# Designing a minibinder against a bacterial Rieske domain-containing protein

The target is a bacterial Rieske domain-containing protein.

Target sequence: MPRPFMSSSEHDVGAVTDFQVGRPHRVEIDGRALVILNVGDRIYAVRDICPHQGARLSDGQCKSRLRVTAVGTQPEIQADDLVLQCAWHGWMFDLDTGRALTENDSARVRTYSARVQDSRVLVDTT

Starting minibinder: QSYRELIRRVLRRLARRFARRARRRGRPLIVEFTVDPNGRARALEPPSEETLEFVAAFERELRALQ

This is the structural model for those sequences.
């Protein structure tokens, strides 16, 4: 059965089950390498190149970065970011914004919109 | 219950316990760490002893719920 309308900038990169939860996967779209990351309830897509020294981010690890503080008896969660950590020097990138979280915020990785439709992962390369 | 909700639940429960301890010692609780999808937790460098204790307890409790 053909899919409903898909824009010309969207690419079908595979079944959602092809992307093991928590594991970065490299895909290529028109010669461009991206990382696909399934975190269970959402799909992320980022460029598969660390801006620091060009490592493949798909060789890294997806993690939650957590920061908790308390001055009295009530703790507060101060940071709760989903990040992709580069394997070479441990730079961490926020998966929503692409910004580096362990360095000065001038470093970024490009992010792409991704969605699931009919159990397929669609990535918008615009 | 989503994995991120599970993380938050464990985090808050442990943080209350550690916050009471930190208050008795007259200092704030500050803990920062990462956790991967397999439940492995790691303190950010350089870790305090308190952060290491927290992270170990967090990892143990999170893995017990999976």
């Amino acid at each position: 059965m053909p899919r409903p309308f898909m824009s010309s900038s969207e690419h079908d990169v595979g079944a959602v089950t092809d992307f093991q939860v928590g594991r970065p996967h490299r895909v290529e779209i028109d010669g461009r390498a991206l990382v696909i990351l399934n975190v269970g309830d959402r799909i992320y897509a980022v460029r598969d190149i660390c801006p620091h020294q060009g490592a493949r981010l798909s060789d890294g690890q997806c993690k939650s970065r957590l920061r908790v503080t308390a001055v009295g008896t009530q703790p507060e969660i101060q940071a709760d970011d989903l990040v992709l950590q580069c394997a070479w020097h441990g730079w961490m990138f926020d998966l929503d914004t692409g910004r580096a979280l362990t360095e000065n915020d001038s470093a970024r990785v490009r992010t792409y919109s991704a969605r699931v439709q009919d159990s397929r992962v669609l990535v918008d390369t615009t | 219950q989503s994995y991120r909700e599970l993380i938050r639940r464990v985090l808050r429960r442990l943080a209350r316990r550690f916050a009471r301890r930190a208050r008795r010692r007259g200092r704030p609780l500050i803990v920062e760490f990462t956790v991967d999808p397999n439940g492995r937790a790691r303190a950010l460098e350089p870790p305090s002893e308190e952060t290491l204790e927290f992270v170990a307890a967090f990892e143990r409790e999170l893995r017990a719920l999976q």

None of these binders has been made or assayed, so all structures and effects on binding are predictions.

## The first strand and first helix

Step 1 makes L29V+F33N in the binder's first strand. L29 forms a backbone hydrogen bond with target A70, and F33 forms one with target L66 while resting against its side chain. The variant is far inferior by the score, and no reliable binding pose emerges. A small polar asparagine may leave L66 poorly covered, although L29V could also contribute.

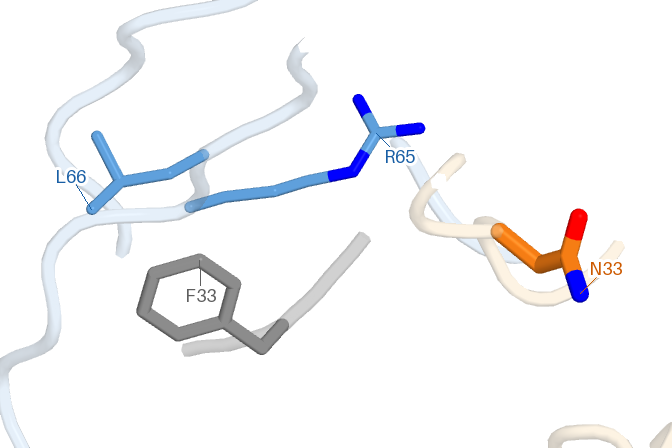
F33N beside target R65 and L66, with the variant laid onto the earlier pose (old side chain gray, new one orange, target residues blue). Throughout, dashed lines are the polar contacts of just the one model drawn; the text follows the consensus of the predictions, so the two can differ.

Step 2 applies R23A+I30R to the starting design. R23, in the first helix, touches target T73, and I30, in the strand, touches target T69. Predicted affinity is higher, and this variant becomes the working design. Both new residues only graze the target, but binder A15 gains contact with target V68 and I77, and binder R20 reaches T73. The helix may sit more snugly, though neither substitution can be credited alone.

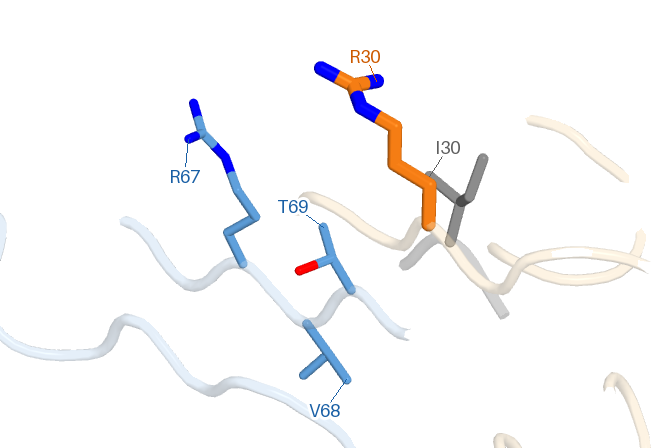
I30R beside target R67, V68 and T69.

Step 3 introduces L11Y+R12A in the helix. L11 lies against target L66, V68 and I77, and R12 against I77. The result is predicted to bind more weakly than the working design and is set aside. Y11 adds hydrogen bonds to the target backbone at L66, R67 and V68, while A12 nearly loses I77. The new bonds may not repay the cost of burying a hydroxyl or of uncovering I77.

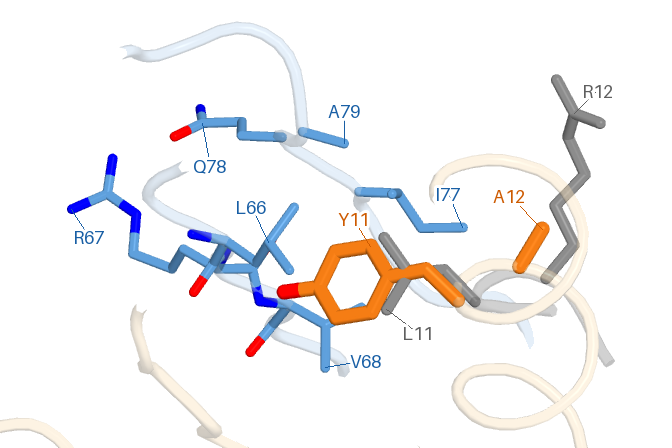
L11Y+R12A with target L66, R67, V68, I77 and A79.

Step 4 is A15R, at a helix position nestled against target V68, P75 and I77. Predicted affinity is much lower. Arginine keeps only P75, and binder L11, R12 and A19 lose their contacts with target L66, I77 and P75, respectively. The long, charged side chain probably props the helix away from a surface that alanine lets it approach.

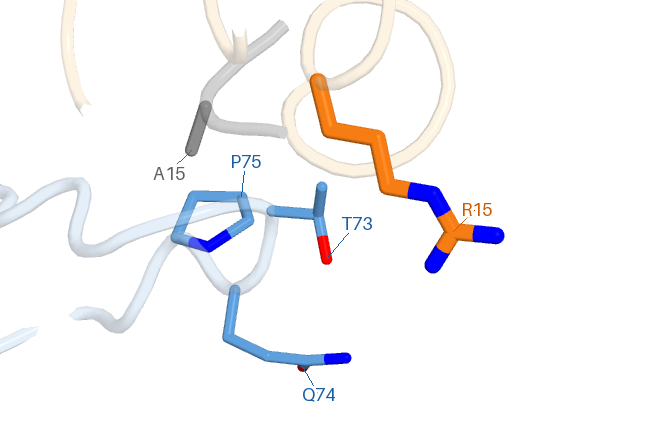
A15R near target T73, Q74 and P75, with the old binder laid onto the new pose.

Step 5 pairs L11M+R30I. L11 sits on the target's L66, V68 and I77, while R30 brushes target V68 and T69. This variant is expected to be a weaker binder. M11 reaches the same residues as leucine, and I30 skims V68. Flexible methionine may fit less well, or restoring isoleucine may undo part of step 2; the contacts do not settle the matter.

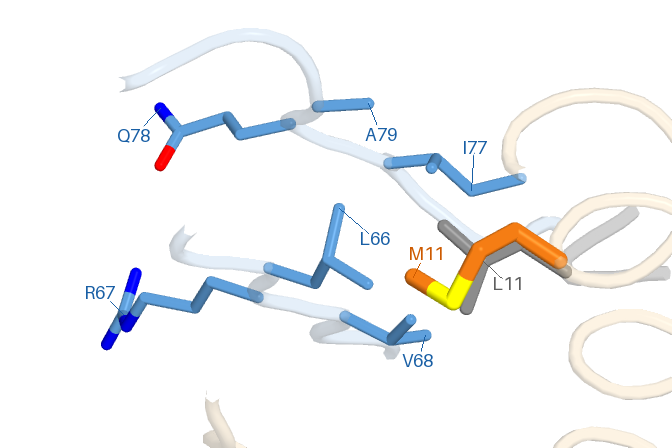
L11M among target L66, V68 and I77.

## The strand and its surroundings

Step 6, E32R, reverses the charge of a strand residue that forms salt bridges with target R65 and R67. The variant is predicted to bind far more weakly. It adopts a different pose, with R32 against target T69. Repulsion from the target's arginines is the likely cause.

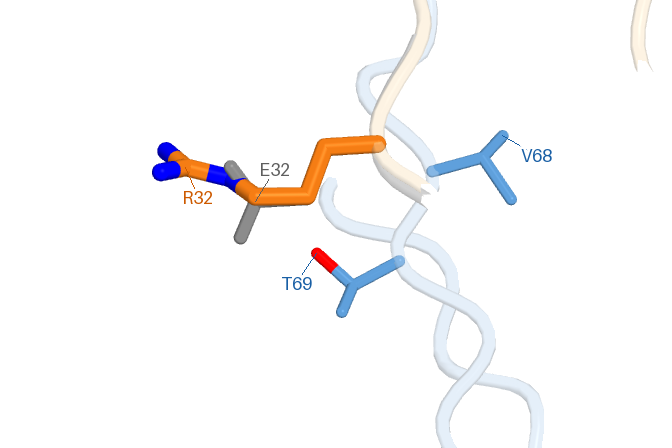
E32R near target V68 and T69, with the old binder laid onto the new pose.

Step 7 combines F33R+L44T. F33 bonds to and covers target L66, and L44, in a loop, lightly touches target R65 and M92. By the score the pair is greatly inferior, and no dependable pose is found. As in step 1, a polar side chain at position 33 probably suits L66 badly, but again a second substitution clouds the inference.

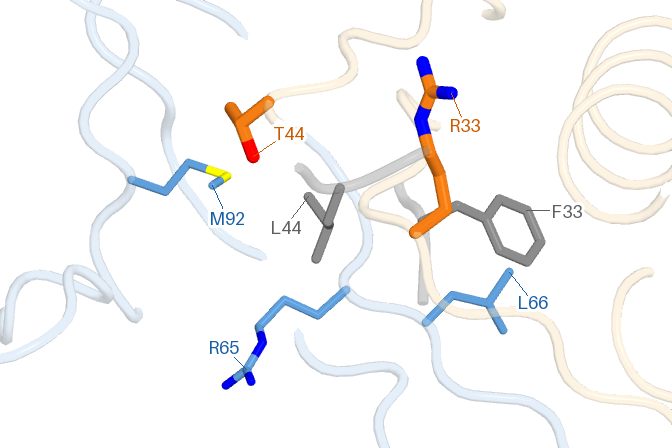
F33R+L44T with target R65, L66 and M92.

Step 8 tries R8V+P28M. Helix residue R8 forms a salt bridge with target D80, and loop residue P28 just reaches target A70. Predicted affinity is essentially unchanged, so the working design stays. V8 gives up the bridge and grazes target A79, while M28 meets target V71. Either the bridge matters little or the new contact offsets its loss.

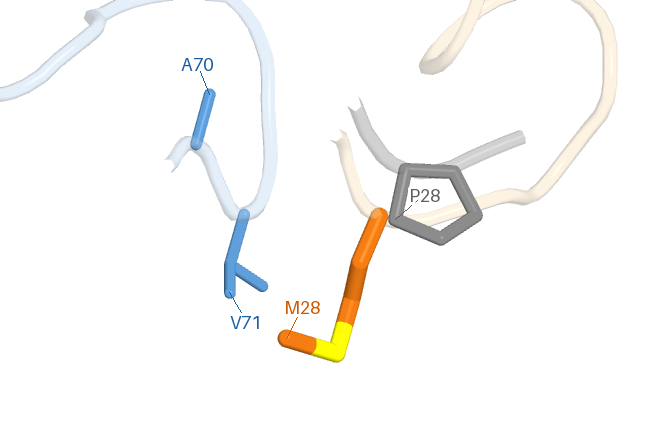
P28M beside target A70 and V71.

Step 9 makes F54Y in the second helix, where the phenylalanine contacts target V68. The variant is about level by the score and is not kept. Tyrosine touches V68 more lightly, and binder R4 gains a hydrogen bond to the backbone of target V39. The site seems to tolerate a hydroxyl without profiting from it.

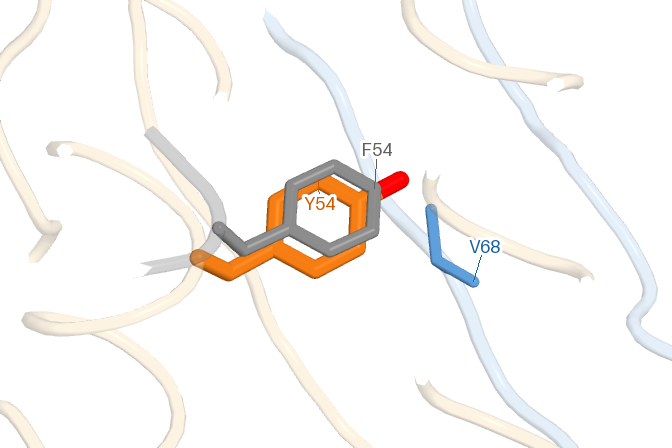
F54Y beside target V68.

## The charged and nonpolar patches

Step 10 makes R4Y+E32F. In the working design, R4 of the first helix pairs with target D80, and E32 with target R65 and R67. A weaker binder is expected. Y4 lies against target V39 and F32 against R67, but neither can form a salt bridge. Nonpolar contact apparently fails to replace these polar interactions, though the cost cannot be divided between the two sites.

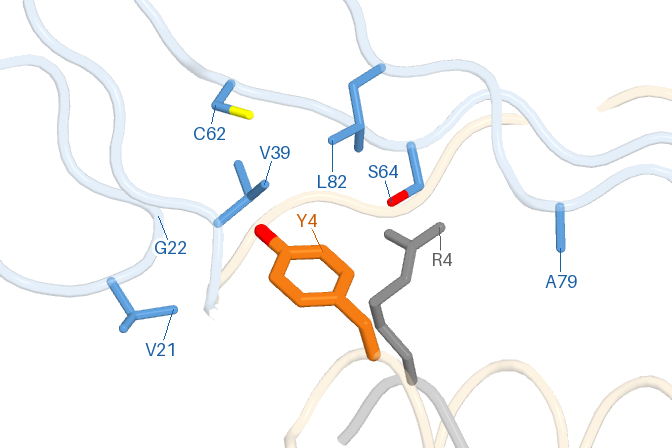
R4Y with target V21, V39, S64 and A79.

Step 11 changes only the strand residue covering target L66, with F33M. Predicted affinity stays about the same, and the working design retains phenylalanine. Methionine preserves both the backbone bond and the side-chain contact, although binder A15 and V35 lose some of their packing. Position 33 thus appears to need nonpolar bulk more than an aromatic ring.

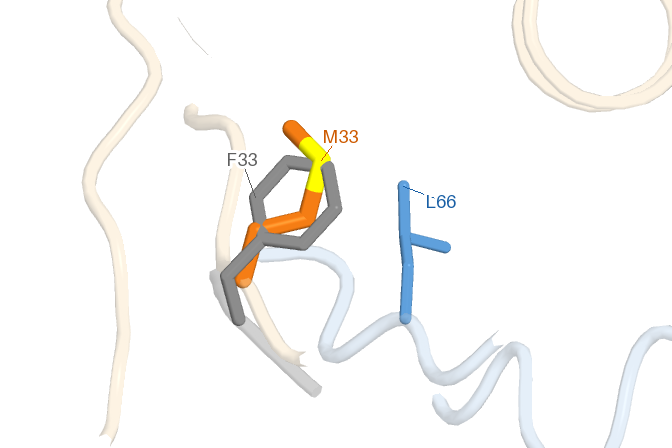
F33M beside target L66.

Step 12 combines A15R+L44K. A15 fits against target V68, P75 and I77, and L44 skims target R65 and M92. The variant is predicted to bind much more weakly. K44 makes no lasting contact, R15 holds only P75, and the helix loses the same contacts as in step 4. Since A15R produced a large drop alone, it is probably sufficient here.

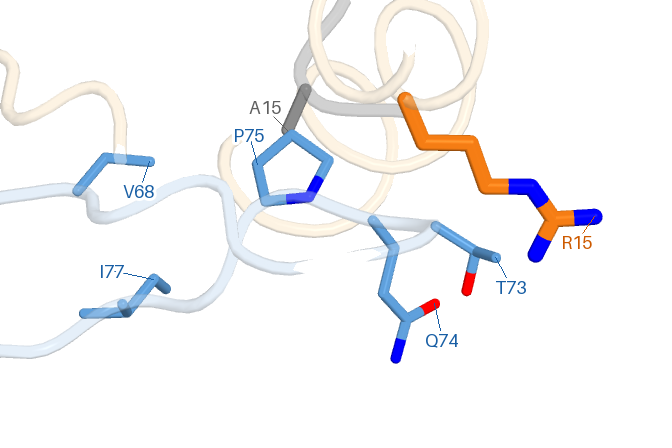
A15R with target V68, T73, P75 and I77.

Step 13 introduces R12Y+F33Y, at residues that rest on target I77 and L66, respectively. Predicted affinity is far lower. Both tyrosines keep those contacts, and the backbone bond at position 33 survives, so the contacts do not explain the drop. A hydroxyl buried near L66 is one possibility, but Y12 may be responsible instead.

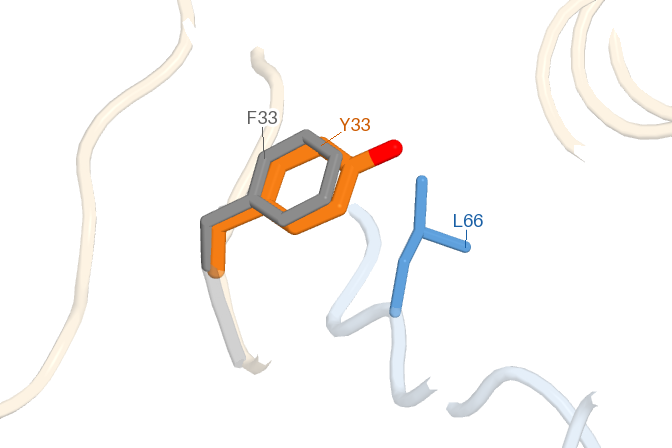
F33Y beside target L66.

Step 14 is R12H+E32Q. R12 touches target I77, and E32 bridges to target R65 and R67. The variant is expected to bind about as well as the working design, which is retained. H12 still meets I77, while Q32 hydrogen-bonds to R65 and lies along R67. A neutral polar partner seems adequate for these arginines, at least alongside H12.

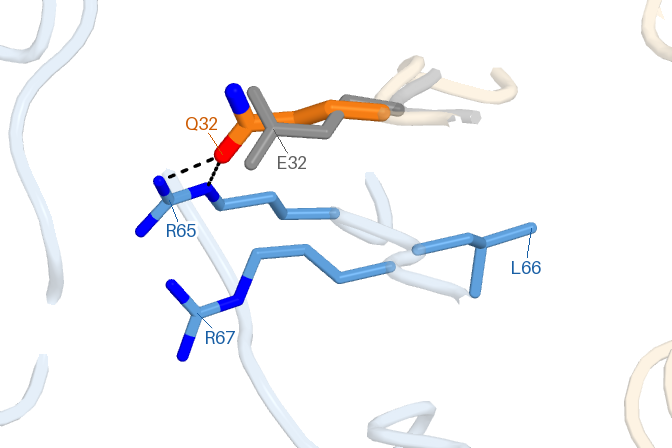
E32Q beside target R65, L66 and R67.

## Around target K63 and M92

Step 15 makes R42Q in the binder's second strand, where the arginine has no persistent target contact. The variant is superior by the score and becomes the working design. Q42 hydrogen-bonds to target K63, and binder T34 and L44 settle against target M92, although E32 loses its bridge to target R67. Removing a positive charge near K63 plausibly lets the surfaces approach.

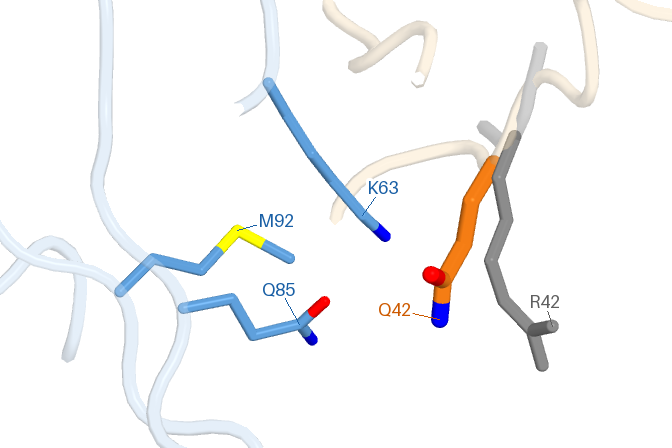
R42Q with target K63, Q85 and M92.

Step 16 adds S2T+T34V. S2, near the binder's N-terminus, has no stable contact, while strand residue T34 touches target K63 and M92. The variant is predicted to bind more tightly, and both substitutions are kept. T2 remains out of contact, whereas V34 adds target R65 to its neighbors. Valine probably suits M92 and the aliphatic stems of K63 and R65, though it is not tested alone. The bond from Q42 to K63 disappears, suggesting that it is dispensable.

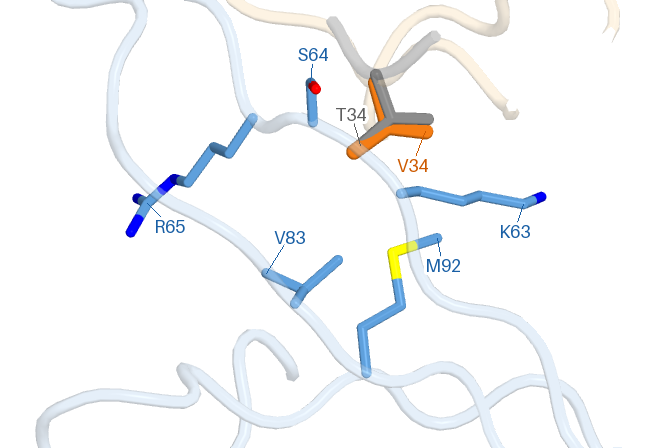
T34V among target K63, R65 and M92.

## The complete interface

The best design overall is that of step 16, carrying S2T+R23A+I30R+T34V+R42Q. It is far superior to the starting design by the score, and its interface is predicted with confidence.

Final sequence: QTYRELIRRVLRRLARRFARRAARRGRPLRVEFVVDPNGRAQALEPPSEETLEFVAAFERELRALQ

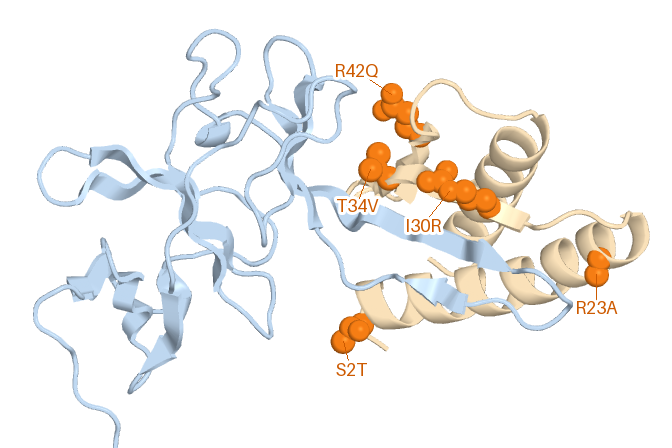
The final complex, with the target pale blue, the binder pale orange and side chains that differ from the start as orange spheres.

## What this target wants from a binder

The predictions favor a strand whose positions 29, 31, 33 and 35 pair through the backbone with target A70, V68, L66 and S64, together with a helix lying over target L66, V68, P75 and I77. On that helix they favor leucine at 11 and a small residue, alanine, at 15. Binder position 33 is best kept large and nonpolar, as phenylalanine or methionine.

Facing target R65 and R67, the predictions favor glutamate at binder position 32 and appear to tolerate glutamine. Near target K63 and M92, they favor neutral glutamine at 42 and probably valine at 34. Binder R4 and R8 complement target D80, though R8 may be replaceable.

They argue most clearly against arginine at binder positions 15 and 32. Less certainly, because these variants all carry second substitutions, they disfavor polar side chains at 33 and tyrosine or methionine at 11.